The target is a type III secretion protein from Methylobacterium.

Target sequence: MPARTSGAGVAYSDGSTIGEALRALLGPEAGLDADGRVRLDFRGDVTLVLECPAGAEVAFLHAAVLRSDAAEHLRSALSWNLFGLPLPGAWLAFDAPERTILLCRTVPRRCDGGQLDTILAEHLGAVATLRERFAAASGEPEAAQPFASESYTFRL

Starting binder sequence: MSFAEKVIEVLEKIRDSKFSPKFEEIFDKAEEILAEYDLEIYFIAAMEVKNSDGTSIIAAFAFRPKSDKNAPFKRIRIKVSGDKVEAYLIE

Computed backbone of the complex, before any changes:
């Protein structure tokens, strides 16, 4: 049931929860765990983590871009946060315990499967772009890491 | 063969297959099956599902014919639980 009921004659169709969106994409057993989290694994060694903290107005989506705590990588992340990210409304964050730079964004706490699908696809594309960008900046050969449509050429 | 007929054959082939409980191996095998029918994959994702009987892996695929970019995507779910494999169309 939608949580929203309009008495003023303006209604938005917003009956879907993130759990319902997950089930639309992945089937009836999909959902958030007891902590409000789900890990979604994709080609190219990419995991997207979706978190719905209790009481929060939004959920959070994040993915590892680079395992590093090197000063130059952190400076690049902060610099790109200003105006340089390939996905509007996202940000790079540092997960200190894991020494990992994450790409993060918010997700509406209510979305349908189509909206979630688009959000996931956008995040995957941005992760791929940023991984390539970090590889080019550091001189490491990860610039050849494929985008989703080309990921299979490097799986040997 | 029509798209609808290809979907039926893919489901049957998946149900008759053995899958490793590893994400990448599930992805590889499902992609091989879909490729036999000239189906283009749009979306591949997997997650673990835990219940009282253990851990299963769910993998979902959205696809359409390479020959028809206007076809609506179809989506299937594969569930791997030990040696058991289930596959269903997601509506």
């Amino acid at each position: 049931m939608p949580a929203r009921t309009s008495g003023a004659g303006v209604a938005y169709s917003d009956g879907s929860t993130i759990g319902e969106a997950l089930r639309a994409l992945l089937g009836p057993e999909a959902g958030l765990d007891a902590d409000g989290r789900v890990r979604l694994d994709f080609r190219g060694d990419v995991t997207l983590v979706l978190e719905c903290p209790a009481g929060a107005e939004v959920a959070f989506l994040h993915a590892a871009v680079l395992r590093s705590d090197a000063a130059e990588h952190l400076r690049s992340a902060l610099s790109w946060n200003l105006f340089g990210l390939p996905l509007p409304g996202a940000w790079l964050a540092f997960d200190a315990p894991e020494r990992t730079i994450l790409l993060c964004r918010t997700v509406p706490r209510r979305c349908d499967g189509g909206q979630l699908d688009t959000i996931l696809a956008e995040h995957l594309g941005a992760v791929a772009t940023l991984r390539e960008r970090f590889a080019a900046a550091s001189g490491e050969p990860e610039a050849a890491q494929p985008f989703a449509s080309e990921s299979y050429t490097f799986r040997l | 063969m029509s798209f609808a007929e290809k979907v039926i054959e893919v489901l049957e082939k998946i149900r008759d297959s053995k899958f490793s409980p590893k994400f990448e191996e599930i992805f590889d095998k499902a992609e091989e099956i879909l490729a036999e029918y000239d189906l283009e994959i749009y979306f591949i994702a997997a997650m673990e599902v835990k219940n009282s009987d253990g851990t299963s892996i769910i993998a979902a695929f959205a696809f359409r014919p390479k020959s028809d970019k206007n076809a609506p995507f179809k989506r299937i779910r594969i569930k791997v639980s030990g040696d058991k494999v289930e596959a269903y169309l997601i509506e």

All structures and binding effects here are model predictions, and experiments might show something different.

## Mutant 1

The binder receives two edits, isoleucine 44 to lysine and alanine 46 to glycine. Ile44, in a loop, grazes target Phe42 and Arg43, while Ala46, in strand 2, makes a backbone-to-backbone hydrogen bond with target Asp41.

The pair is expected to reduce affinity sharply, and no reliable complex emerges. Glycine may loosen the strand, or lysine may repel target Arg43. The starting design remains the template.

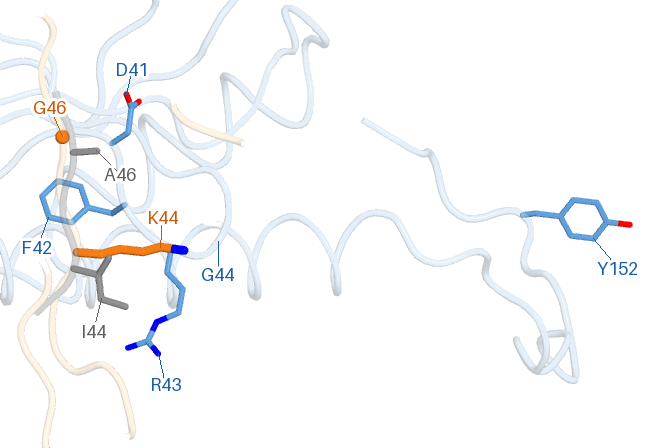
Alanine 46 to glycine and isoleucine 44 to lysine near target Asp41, Phe42 and Arg43, with old side chains gray, new ones orange and target residues blue. Dashes in these pictures mark polar contacts in a single prediction; a bond that most other predictions lack is treated as absent in the text.

## Mutant 2

This mutant combines phenylalanine 23 to arginine, glutamate 31 to leucine and alanine 60 to methionine. From helix 2, Phe23 rests against target Asp41 and Glu31 forms a salt bridge with target Arg43. Ala60, in strand 3, touches target Leu26.

Affinity is expected to fall steeply, and the edits are dropped. The binder cannot be placed with confidence, perhaps because leucine forfeits the salt bridge or methionine crowds the interface.

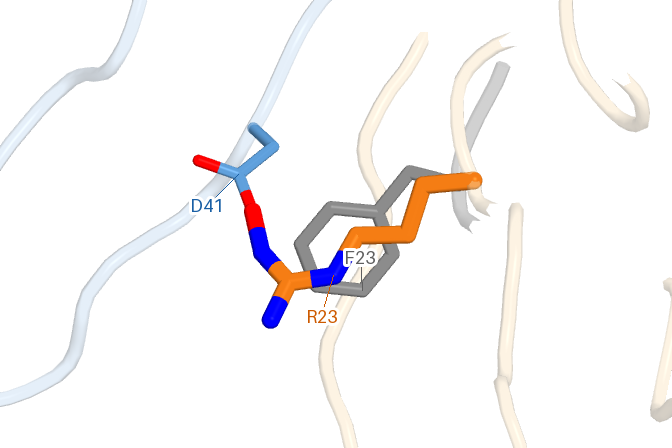
Phenylalanine 23 to arginine beside target Asp41.

## Mutant 3

The edits are phenylalanine 23 to tyrosine, alanine 46 to valine and alanine 60 to arginine. The original residues meet target Asp41, its backbone and target Leu26, respectively.

This set is expected to reduce affinity greatly and is discarded. No dependable pose is found. Enlarging two small interface residues may cause crowding, though no single edit can be blamed.

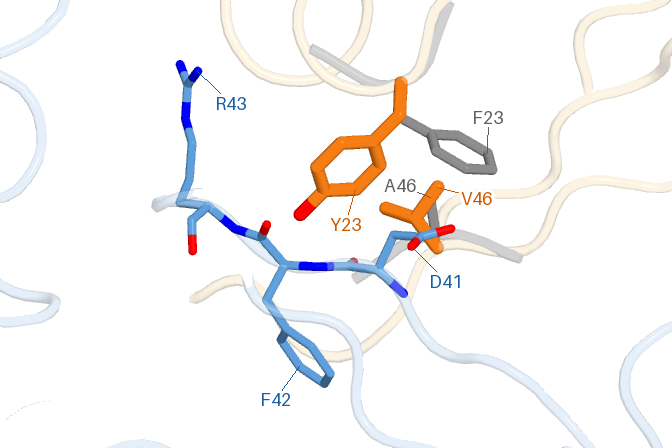
Alanine 46 to valine and phenylalanine 23 to tyrosine near target Asp41, Phe42 and Arg43, with the mutant laid onto the template's pose.

## Mutant 4

Here the binder changes glutamate 24 to glutamine, isoleucine 41 to valine and phenylalanine 43 to glutamine. Glu24, in helix 2, pairs with target Arg43, and the loop residue Phe43 lies against target Phe42. Ile41, in strand 1, has no stable partner.

Together they are expected to enhance affinity, and this mutant becomes the template. Gln24 hydrogen-bonds to target Asp45 and the backbone of target Phe42, and Gln43 to target Asp117. Val41 makes no steady contact, while binder Arg77 gains one with target Leu26. Neutral amides plausibly suit these acidic neighbours, but the credit cannot be divided.

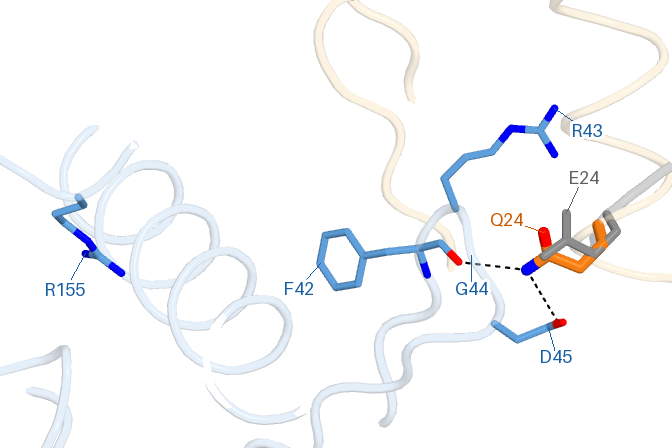
Glutamate 24 to glutamine near target Phe42, Arg43 and Asp45.

## Mutant 5

Three aromatic residues enter the binder: glutamate 31 to tryptophan, isoleucine 44 to phenylalanine and alanine 45 to phenylalanine. Glu31 and Ile44 both contact target Arg43, and Ala45, in strand 2, touches target Phe42.

The combination is expected to reduce affinity and is not kept. Phe44 meets target Phe42 and Arg43, and Phe45 reaches target Phe42, Leu48, Leu120 and Leu124. However, Trp31 only brushes target Arg43, and binder Gln24 loses its backbone partner. The lost polar bonds may outweigh the added packing.

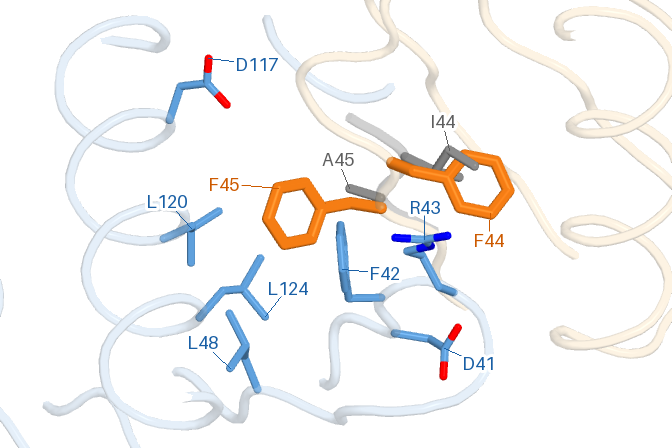
Alanine 45 and isoleucine 44, each to phenylalanine, near target Phe42, Arg43, Leu48, Leu120 and Leu124.

## Mutant 6

The single edit is alanine 45 to methionine, at a binder position that touches only target Phe42.

Methionine is expected to enhance affinity and joins the template. It keeps that contact and extends to target Leu25, Leu26 and Leu120. A flexible, nonpolar chain probably fills hydrophobic space that alanine leaves empty.

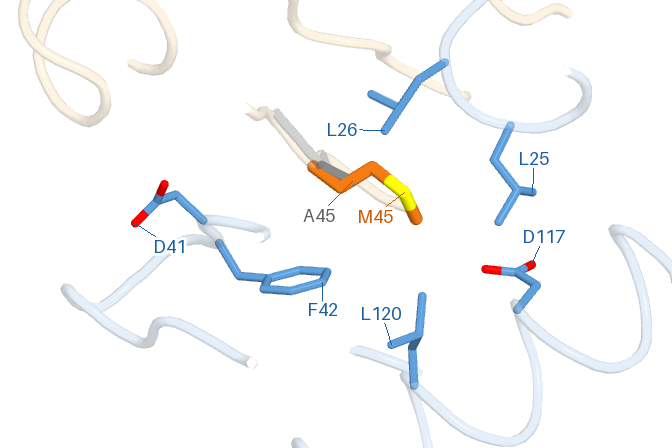
Alanine 45 to methionine among target Leu25, Leu26, Phe42 and Leu120.

## Mutant 7

The binder edits are tyrosine 42 to aspartate, methionine 45 to histidine and arginine 77 to glutamate. Tyr42 has no steady contact in this template, and Met45 occupies the hydrophobic patch. Arg77, in strand 4, touches target Leu26 and pairs with target Glu29.

A large loss of affinity is expected, so the template stands. No credible complex forms in the model. Histidine may be too polar for the patch, and glutamate could repel target Glu29.

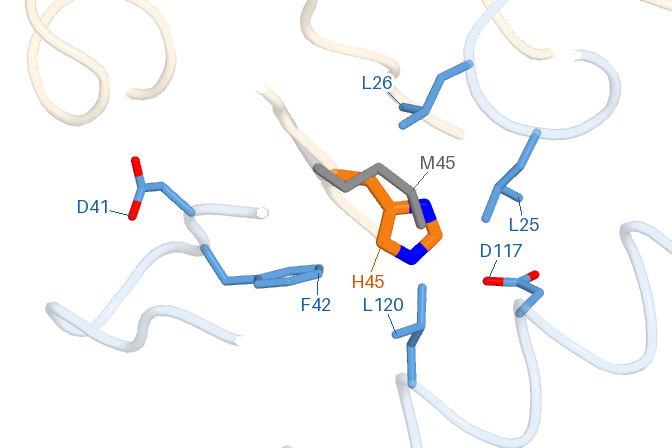
Methionine 45 to histidine near target Leu25, Leu26, Phe42 and Leu120.

## Mutant 8

The edit is aspartate 53 to glutamate, in a binder loop without lasting target contact.

Affinity is expected to stay about the same, and Asp53 is retained. Glutamate preserves the charge and likewise finds no partner.

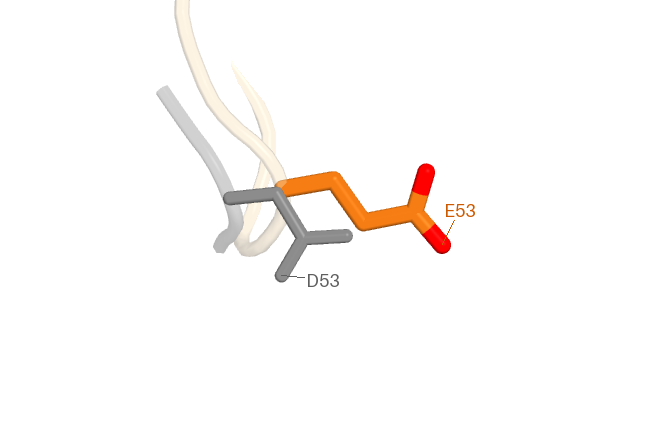
Aspartate 53 to glutamate, with no target residue close enough to draw.

## Mutant 9

Binder helix 2 changes phenylalanine 27 to isoleucine. The ring lies across target Asp41, Phe42 and Arg43.

This edit is expected to reduce affinity and is set aside. Isoleucine scarcely reaches those residues, and binder Gln24 and Ile44 lose packing against target Asp45 and Arg43. Hydrophobicity alone seems insufficient without the ring's breadth.

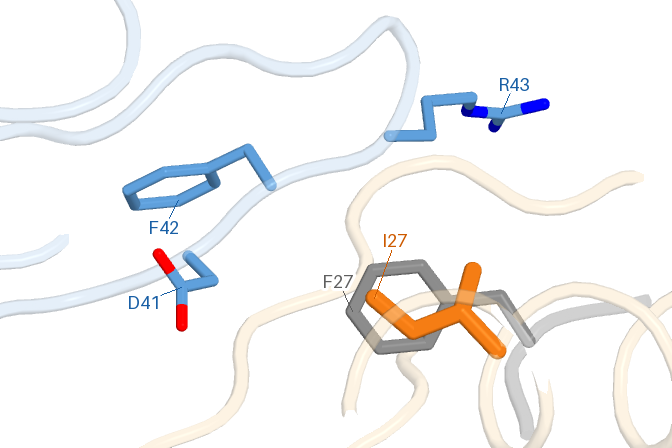
Phenylalanine 27 to isoleucine beside target Asp41, Phe42 and Arg43.

## Mutant 10

This mutant pairs phenylalanine 27 to asparagine with arginine 75 to glutamate. Binder Phe27 covers target Asp41 through Arg43, and Arg75, in strand 4, leans on target Leu25.

Weaker binding is expected, and neither edit is kept. Asn27 touches only target Arg43, and Glu75 disengages. The binder shifts, gaining contacts through Phe23 and Gln43 but losing the Gln24 bond to the target backbone and the Glu31 salt bridge. Again, the ring may help seat the helix.

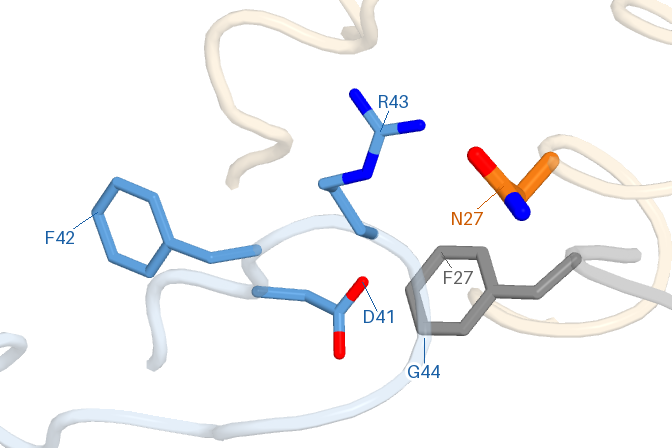
Phenylalanine 27 to asparagine near target Asp41, Phe42 and Arg43.

## Mutant 11

The edits are methionine 47 to valine and arginine 77 to histidine. Binder Met47, in strand 2, nestles among target Leu26, Ala30, Val38 and Leu40, while Arg77 contacts target Leu26 and Glu29.

They are expected to reduce affinity, leaving the template unchanged. Val47 reaches only target Leu26 and Leu40. His77 hydrogen-bonds to the backbone of target Leu25 but gives up the salt bridge, and binder Ile58 and Ala60 also lose contacts. Both replacements may be too short.

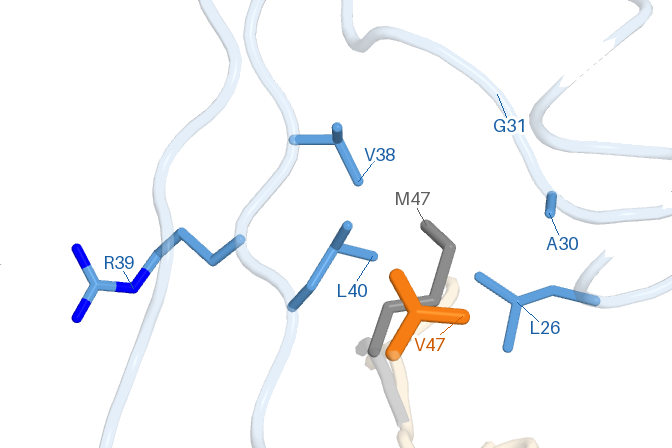
Methionine 47 to valine near target Leu26, Ala30, Val38 and Leu40.

## Mutant 12

Binder strand 1 changes tyrosine 42 to glutamine, at a position with no persistent target contact.

Little change in affinity is expected, and tyrosine stays. Glutamine makes no steady contact either, suggesting that this side chain contributes little.

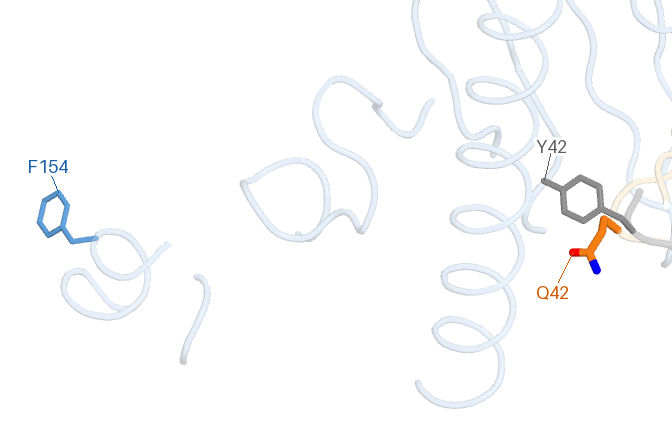
Tyrosine 42 to glutamine near target Phe154.

## Mutant 13

The edits are phenylalanine 23 to asparagine and alanine 59 to valine. Binder Phe23 rests on target Asp41, and Ala59, in strand 3, grazes target Leu26.

The pair is expected to enhance affinity and enters the template. Asn23 hydrogen-bonds to target Asp41, while Val59 has no stable contact. Binder Gln43 and Arg75 gain bonds to the backbones of target Asp117 and Leu25, although some packing is lost elsewhere. An amide probably suits the carboxylate better than a ring does, but valine may contribute indirectly.

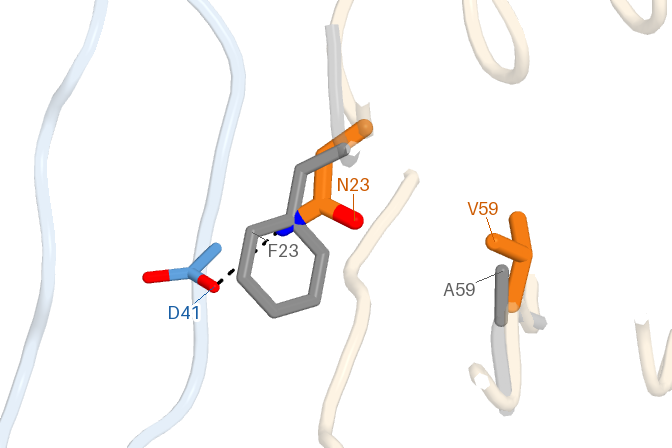
Phenylalanine 23 to asparagine and alanine 59 to valine, with target Asp41.

## Mutant 14

The edit is alanine 46 to arginine, where the binder's backbone bonds to that of target Asp41.

Arginine is expected to reduce affinity markedly and is rejected. It keeps the backbone bond and even adds a salt bridge to target Asp41. Yet binder Gln43 loses its contacts with target Ala121 and the Asp117 backbone, and binder Ile58 leaves target Leu26. The bulky chain may disturb the fit, though the contacts do not fully explain so large a loss.

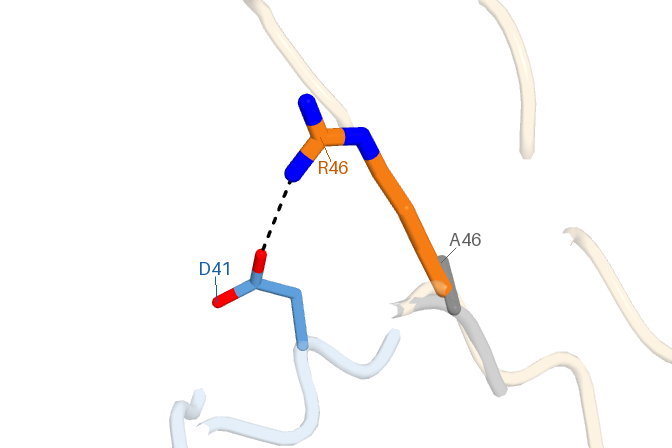
Alanine 46 to arginine beside target Asp41.

## Mutant 15

This mutant combines glutamine 24 to glutamate, glutamine 43 to valine and arginine 75 to isoleucine. Binder Gln24 and Arg75 bond to the backbones of target Phe42 and Leu25. Gln43 bonds to target Asp117 and lies against target Phe42, Ala121 and Leu124.

Much weaker binding is expected, and the template is retained. Glu24 pairs with target Arg43 and bonds to the backbone of target Gly44, but Val43 and Ile75 lose touch with the target. Their short, nonpolar chains cannot supply the former hydrogen bonds, which may account for the decline.

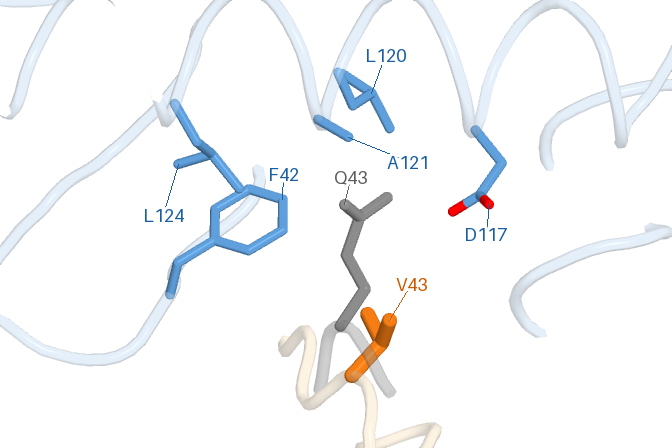
Glutamine 43 to valine near target Phe42, Asp117, Ala121 and Leu124.

## Mutant 16

Binder helix 2 changes aspartate 28 to asparagine. Asp28 forms a salt bridge with target Arg43.

The edit is expected to leave affinity essentially unchanged and is not adopted. Asparagine hydrogen-bonds to the same arginine, which may suffice while binder Glu31 supplies a negative charge.

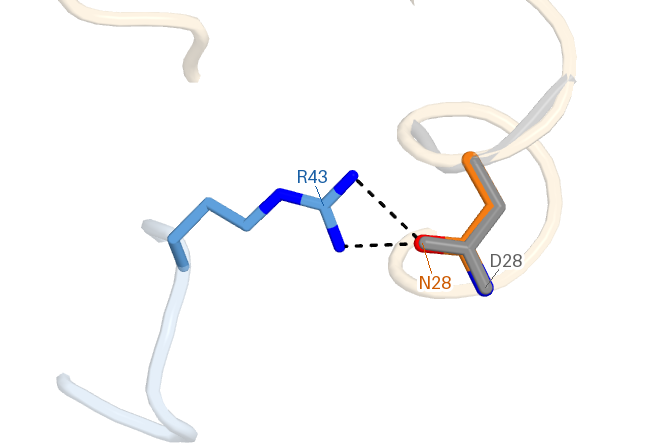
Aspartate 28 to asparagine beside target Arg43, with the template laid onto the mutant's pose.

## Mutant 17

The edit is methionine 47 to glutamate. Binder Met47 sits against target Leu26, Ala30 and Val38.

Glutamate is expected to reduce affinity and is not kept. It touches only target Val38, and binder Arg75 loses its bond to the target backbone. A charge is probably costly in this nonpolar site.

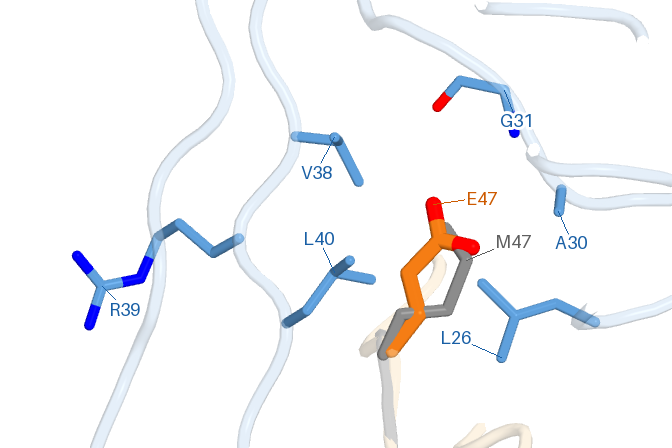
Methionine 47 to glutamate near target Leu26, Ala30 and Val38.

## What the target favors

The best design is mutant 13, which also carries the edits of mutants 4 and 6. It has a confidently modelled interface and is expected to bind far more strongly than the starting design.

Final binder sequence: MSFAEKVIEVLEKIRDSKFSPKNQEIFDKAEEILAEYDLEVYQIMAMEVKNSDGTSIIVAFAFRPKSDKNAPFKRIRIKVSGDKVEAYLIE

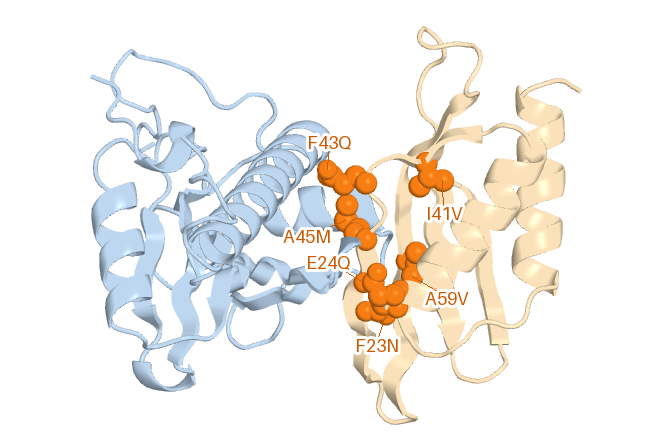
The final complex, with the target pale blue, the binder pale orange and side chains that differ from the start as orange spheres.

The predictions favor long, nonpolar side chains at binder positions 45 and 47, where methionines cover target Leu26, Ala30, Val38, Phe42 and Leu120. They also favor a broad ring at binder position 27 and a small residue at 46, whose backbone pairs with target Asp41.

Around this core, the favored binder has amides at 23, 24 and 43, facing target Asp41, the Phe42 backbone and Asp117, although each arrives alongside other edits. Binder Asp28 and Glu31 meet target Arg43, with asparagine tolerated at 28. Binder Arg77 and Lys79 pair with target Glu29, and Arg75 holds the backbone of target Leu25.

The predictions argue against a charge at binder position 47, a smaller side chain at 27 and arginine at 46. Less certainly, they disfavor removing the hydrogen-bonding groups at binder positions 43 and 75 or the charges at 31 and 77.